Nanobody mutants against an ArnR1-like winged helix-turn-helix protein

Target, an ArnR1-like winged helix-turn-helix domain-containing protein from Thermoprotei: MNPREKLLAMLKAMVDRLVSPSDVIASTGLPRYEVLAAFHVFEALGIVKRVYSRGNYRLYQLTEEGVKLLKALEKKGDIKIDVEEVSIEAQEGEATISVEA

Starting nanobody, numbered sequentially along the chain: EVQLQASGGGLVQAGGSLRLSCAASRSISDLVVLGWYRQAPGKQRELVASIVGTDLLIYPDSVKGRFAISRDNAENTVYLQMNSLKPEDTAVYYCNTKDESGGDFWGQGTQVTVSS

Modelled complex:
């Protein structure tokens, strides 16, 4: 399975579900270390959101951005990622900052 | 191990209501996730309702406001109240639980058919 196919499989395993990384490992058959590393990236980029945690147990859902990425990956052709800096103009110091990196 | 028995499905007219029940073989108070999924023919199984931890309720937009999940810890039973049913709700409904050790348990399904 190439990297694009692995990414697609992991995202598909999360559609309309509440999942732990273990659920995705079981669904995809991918190596545990690859799935765990992917979840760190998914969370950092807003592809998934954590809806529950206790100790080492974590549950996630795909975000709207995660669904958009899935739909883009299902199409043939290259994916382009636009990275934009968000201006911090409404509040100083303690502003809620959205960064689309 | 958790054994789950779902019941309460049937045929109902659009706009009607059904209540599904899921009896568990052990105490549900220890389980991290209590939930309901459904699967229509040719479609992937999808989350319908979940209780996570003690009080976090999760519903997809397709059922929000129409379906309500609840629990009775004394009876070890999880419920799904389904109101304002639509033909699109026709599916086999499955109950699911997860424990904190990564256990993932599924019941046999109960058929819900909504006629127009």
């Amino acid at each position: 399975m190439n990297p694009r196919e692995k990414l697609l499989a992991m995202l598909k395993a999360m559609v309309d579900r509440l999942v732990s990384p273990s659920d995705v490992i079981a669904s995809t058959g991918l190596p545990r270390y690859e799935v765990l590393a992917a979840f760190h990236v998914f969370e950092a980029l807003g592809i998934v959101k954590r809806v529950y945690s206790r100790g080492n147990y974590r549950l996630y859902q795909l975000t709207e951005e995660g669904v958009k990425l899935l739909k883009a990956l299902e199409k043939k052709g290259d994916i382009k990622i636009d990275v934009e800096e968000v201006s911090i103009e409404a509040q100083e110091g303690e502003a809620t900052i959205s960064v689309e990196a | 191990e958790v054994q789950l028995q779902a019941s309460g499905g049937g045929l109902v007219q659009a706009g009607g209501s059904l209540r599904l029940s899921c009896a568990a073989s052990r105490s549900i108070s220890d389980l991290v996730v209590l939930g309901w999924y459904r699967q229509a023919p040719g479609k992937q199984r999808e989350l319908v309702a979940s209780i996570v931890g003690t009080d976090l309720l999760i519903y997809p937009d397709s059922v929000k406001g129409r379906f309500a999940i609840s629990r009775d810890n004394a009876e070890n039973t999880v419920y799904l109240q389904m109101n304002s049913l639509k033909p699109e709700d026709t599916a086999v409904y499955y109950c699911n639980t997860k424990d904190e050790s990564g256990g993932d348990f599924w019941g046999q399904g109960t058929q819900v058919t909504v006629s127009s």

All structures, and every verdict on whether binding rises, falls or holds, come from computation rather than measurement.

K98R, in CDR3, is predicted to be neutral. Arginine keeps lysine's salt bridge to target D23 and trades packing on target L59 for a hydrogen bond to the target's L18 backbone. Binder Y37 loses its own bond to that backbone, which may cancel the gain. The starting nanobody remains the template.

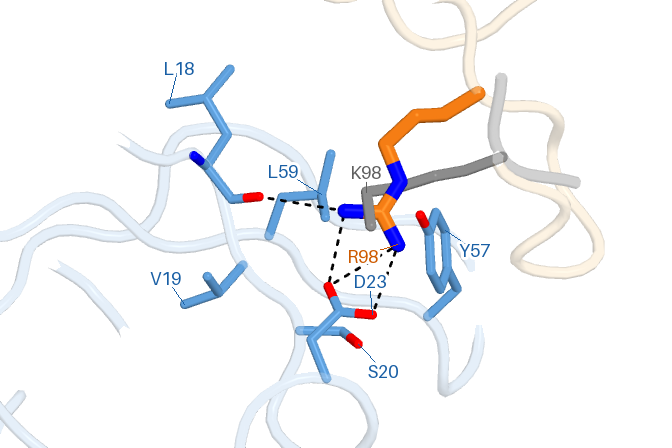
K98R near target L18, D23 and L59, with the old side chain gray, the new one orange and target residues blue. Here and below, any dashes link polar atoms that lie close in one sampled model; the description keeps to bonds found in a majority of the models.

V52Y, in CDR2, is predicted to weaken binding. The template's valine rests against Y52 on a target strand, whereas the mutant has no reliable pose. A rigid aromatic ring may be too large here.

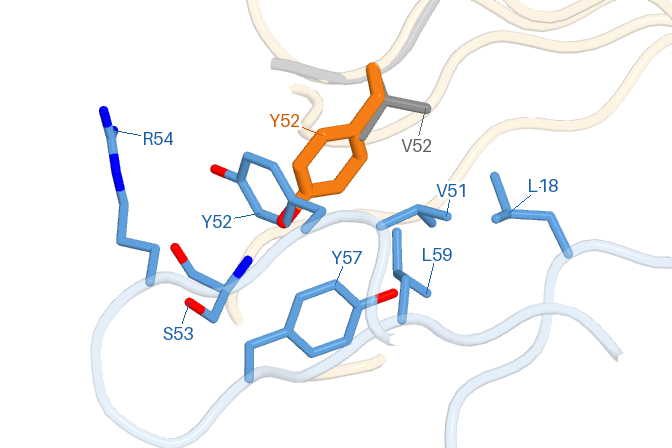
V52Y beside target L18, Y52 and L59.

V32Y/I58K/D104K is computed to be unfavorable. It replaces a CDR1 valine touching target Y52 and Y57, a CDR2 isoleucine touching target L18, and a CDR3 aspartate near target D23. The mutant cannot be placed with confidence, but disturbing two hydrophobic contacts could outweigh any benefit of the charge reversal.

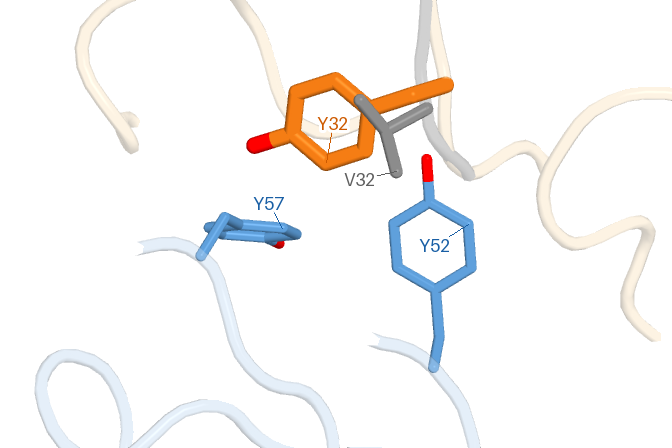
V32Y with target Y52 and Y57.

V52W is predicted to be deleterious. Valine's contact with target Y52 again gives way to an uncertain pose, reinforcing the idea that this site has little room for rings.

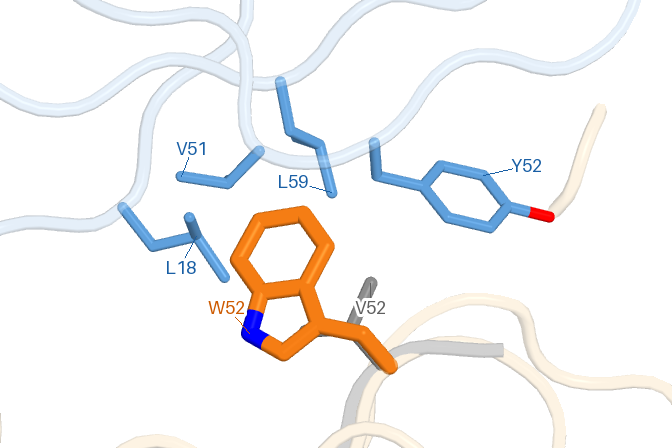
V52W among target L18, V51, Y52 and L59.

I58R/G102Y/D104P is predicted to weaken binding. It puts a charge where isoleucine meets target L18, enlarges a CDR3 glycine grazing target Y57, and swaps the aspartate near target D23 for backbone-constraining proline. No dependable pose emerges to show which matters.

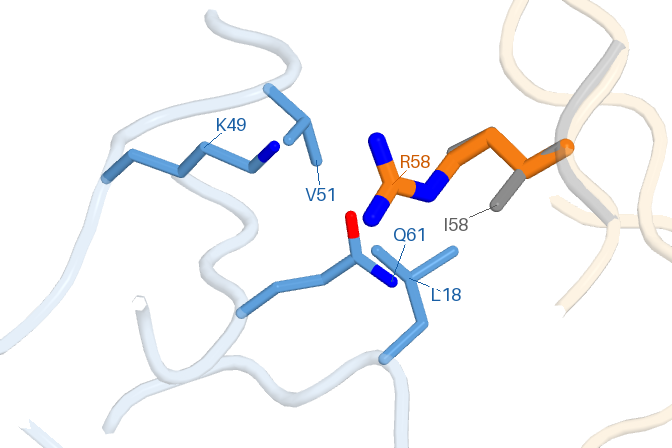
I58R near target L18, K49, V51 and Q61.

L56Y/G102R/D104Y comes out neutral in the prediction. In CDR2, Y56 only brushes target V51, as leucine did, and R102 scarcely reaches target D23. Y104 removes the like-charge pairing with D23, lies against target R17 and L18, and hydrogen bonds to the L18 backbone. However, binder Y37 shifts from those two residues to target D16, so contacts seem exchanged more than added. The template is unchanged.

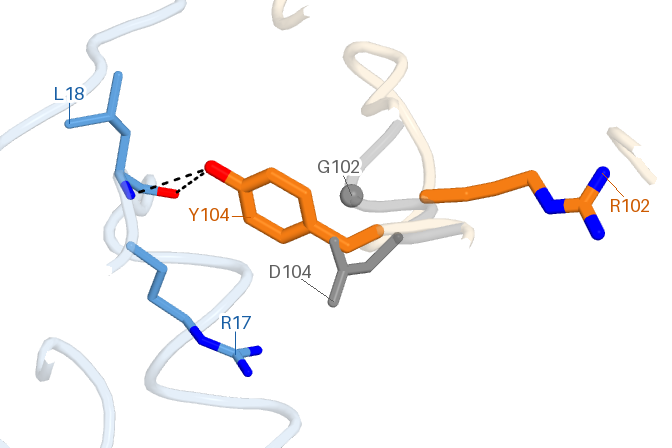
D104Y and G102R, with target R17 and L18.

V32P/S50P/D99T is computed to be unfavorable. The template's V32 contacts target Y52 and Y57, while S50 in CDR2 and D99 in CDR3 only graze target L18 and Y57, respectively. The mutant's pose is unresolved; two prolines might distort the binder's backbone.

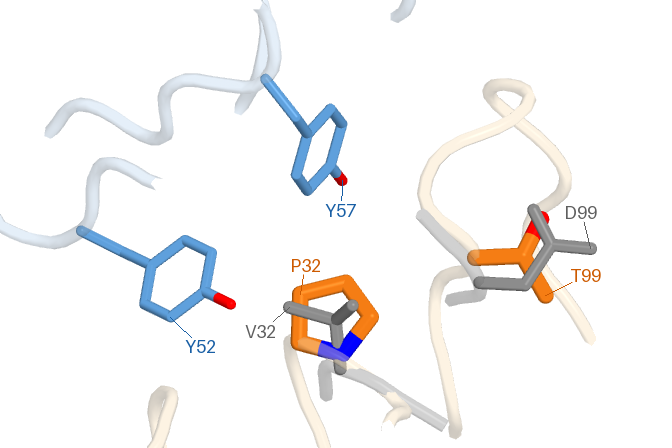
V32P and D99T near target Y52 and Y57.

G53Y, in CDR2, is predicted to be deleterious. Glycine lies just within reach of target Y52, and the mutant finds no convincing placement. The ring may crowd that tyrosine.

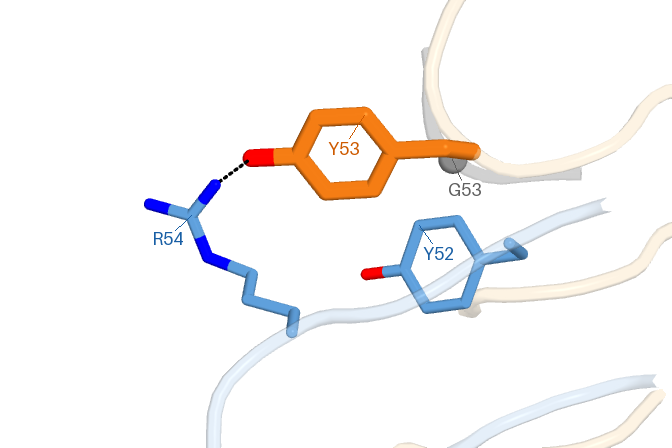
G53Y beside target Y52 and R54.

V52N/K98L/G102P is predicted to weaken binding. It makes the contact with target Y52 polar, removes the charge that pairs with target D23, and stiffens CDR3 near target Y57. Each is a plausible cost, though the pose is too uncertain to separate them.

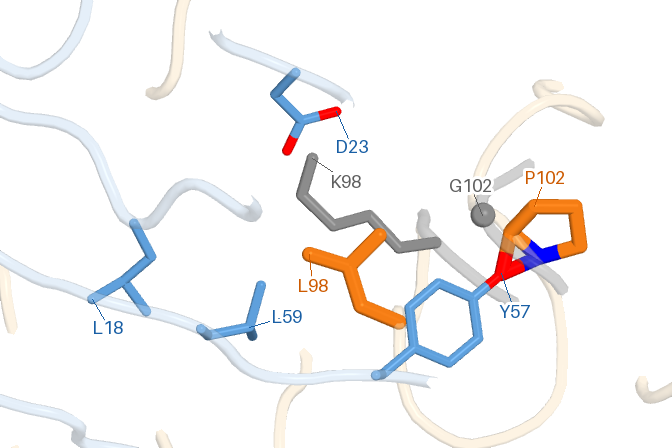
K98L and G102P with target L18, D23, Y57 and L59.

D104N is predicted to strengthen binding greatly. The aspartate sat close to D23 on a target helix, acid against acid. Asparagine is similar in size but uncharged, and its amide hydrogen bonds to D23, so a likely repulsion becomes an attraction. Binder V33, in CDR1, also gains contact with target L59. This mutant becomes the template.

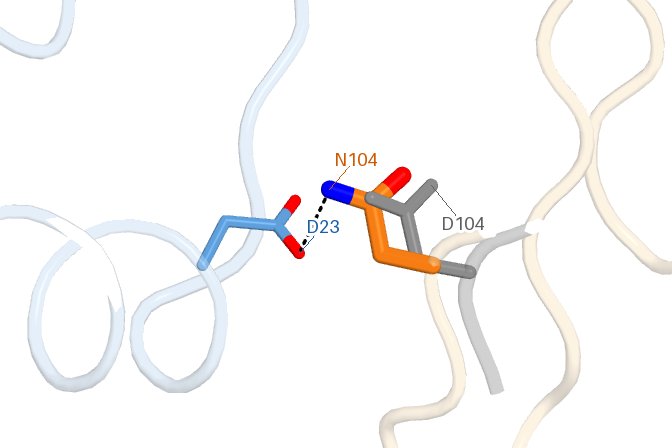
D104N next to target D23.

S50W/V52Y/G53L is computed to be strongly unfavorable. Three small CDR2 residues facing target L18 and Y52 all grow, and no credible pose remains. Crowding is a reasonable guess, since V52Y was already unfavorable alone.

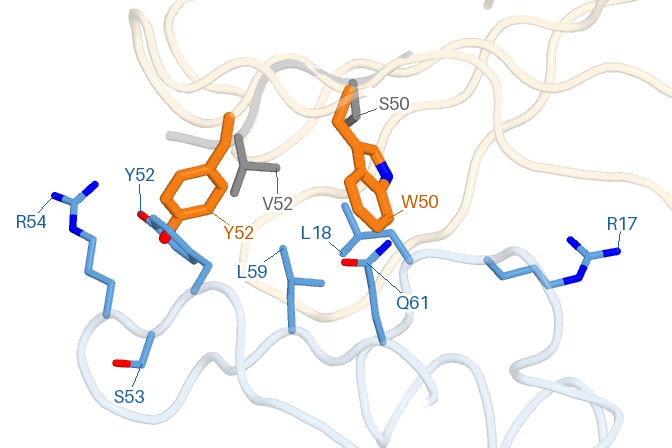
V52Y and S50W near target R17, L18, Y52 and L59.

V52I/T54E/G102H is predicted to be beneficial. Isoleucine, one carbon larger than valine, keeps target Y52 and also reaches target L18 and L59, although binder I58 lets go of L18. H102 rests on and hydrogen bonds to target S22, which glycine hardly touched. Position 54 in CDR2 has no consistent contact before or after. I52 and H102 are the likelier contributors, but neither is tested alone. All three mutations enter the template.

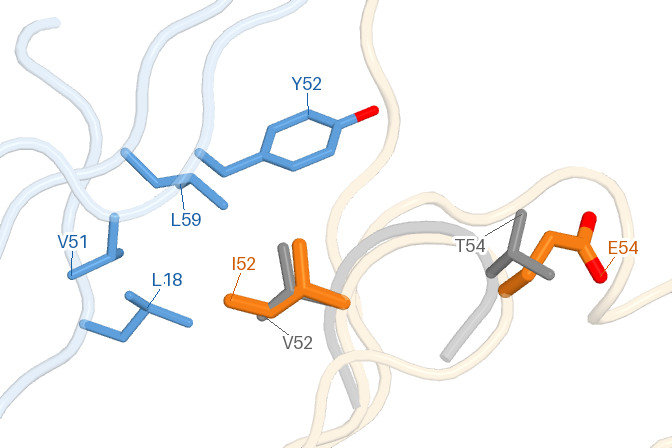
V52I and T54E, with target L18, V51, Y52 and L59.

G53D/D99E/E100M is computed to be favorable. Where glycine had no lasting contact, D53 forms a salt bridge with target R54 and both touches and hydrogen bonds to target Y52. In CDR3, M100 gives up glutamate's hydrogen bond to that tyrosine but lies against target R54 as well as Y57, surfaces that suit a flexible nonpolar chain. E99, like the aspartate before it, only skims target Y57. The gain belongs to the set, which is carried forward.

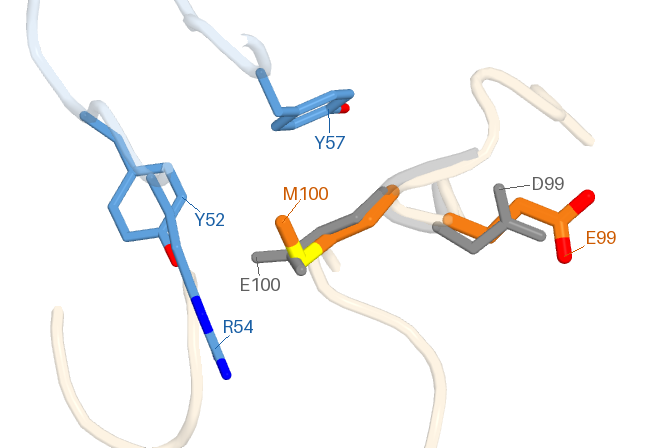
E100M and D99E near target Y52, R54 and Y57.

V32R/D53E/M100R is predicted to be highly deleterious. E53 preserves the aspartate's interactions, but R32 leaves the target's two tyrosines and sits against target R54, a like charge. R100 keeps target Y57 and loses R54. Binder I52 also loses target L18 and L59, and H102 its hydrogen bond to target S22. Added positive charge around R54 is the probable cause, and the template stands.

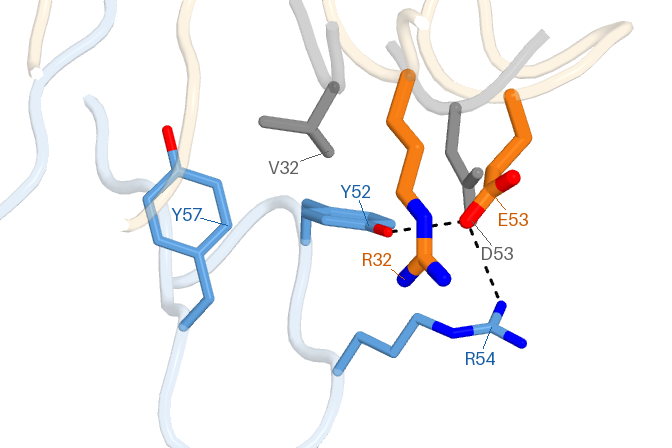
D53E and V32R with target Y52, R54 and Y57.

N104Y is predicted to weaken binding sharply. Tyrosine still hydrogen bonds to target D23 and adds contacts with target R17 and L18, including the L18 backbone. Yet in CDR1, V32 loses target Y52 and Y57, and V33 loses target L59. The ring seems to shift the binder, enriching one site at another's expense. Y104 was tolerated in the earlier triple mutant, but there it replaced an apparently repulsive aspartate.

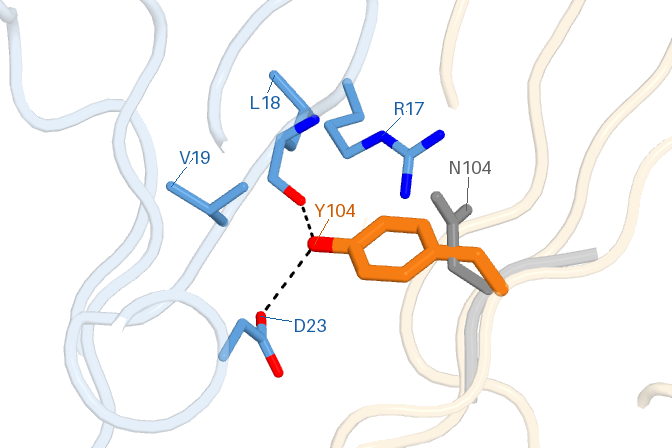
N104Y beside target R17, L18, V19 and D23.

S50A/L56V/N104A is computed to be unfavorable. A50 grazes target L18 as serine did, and V56 loses leucine's faint contacts with target V51 and Y52. Alanine at 104 cannot hydrogen bond to target D23, the likeliest cost, and binder K98 now lies near the like-charged target R17. The template is retained.

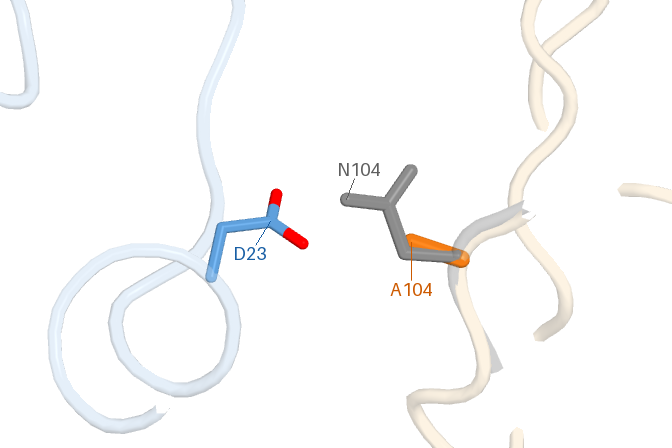
N104A near target D23.

The best design carries V52I/G53D/T54E/D99E/E100M/G102H/D104N. It has a confidently modelled interface and is predicted to bind far better than the starting nanobody.

Final sequence: EVQLQASGGGLVQAGGSLRLSCAASRSISDLVVLGWYRQAPGKQRELVASIIDEDLLIYPDSVKGRFAISRDNAENTVYLQMNSLKPEDTAVYYCNTKEMSHGNFWGQGTQVTVSS

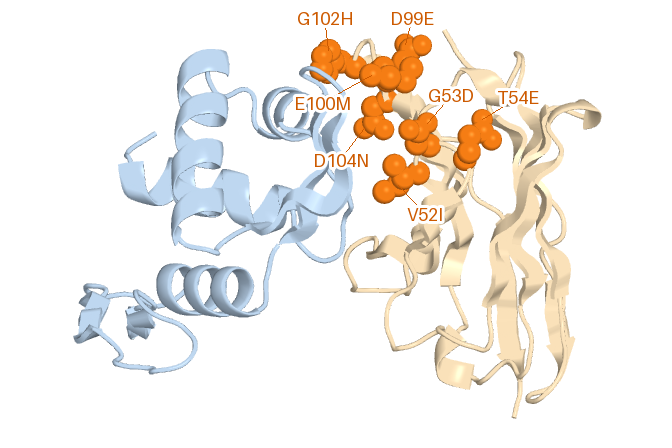
The final complex, with the target pale blue, the binder pale orange and side chains that differ from the start as orange spheres.

Around target S22 and D23, the predictions favor a positive charge at binder 98, a compact neutral hydrogen-bond donor at 104, and a polar partner for S22 such as H102. Asparagine at 104 is the only gain isolated by a single mutation. On target L18, Y52, Y57 and L59, they favor modest nonpolar side chains: binder V32, V33, I52 and M100. Target R54 is suited by an acid at binder 53. The binder's framework holds the target's D16 to L18 loop through Y37 and a backbone hydrogen bond from L47, neither of which was mutated.

The predictions disfavor aromatic rings at binder 52 and 53, and aspartate or tyrosine in place of N104. On the weaker evidence of combined mutations, they also argue against positive charge near target R54, charged residues at binder 58, and prolines in the binding loops.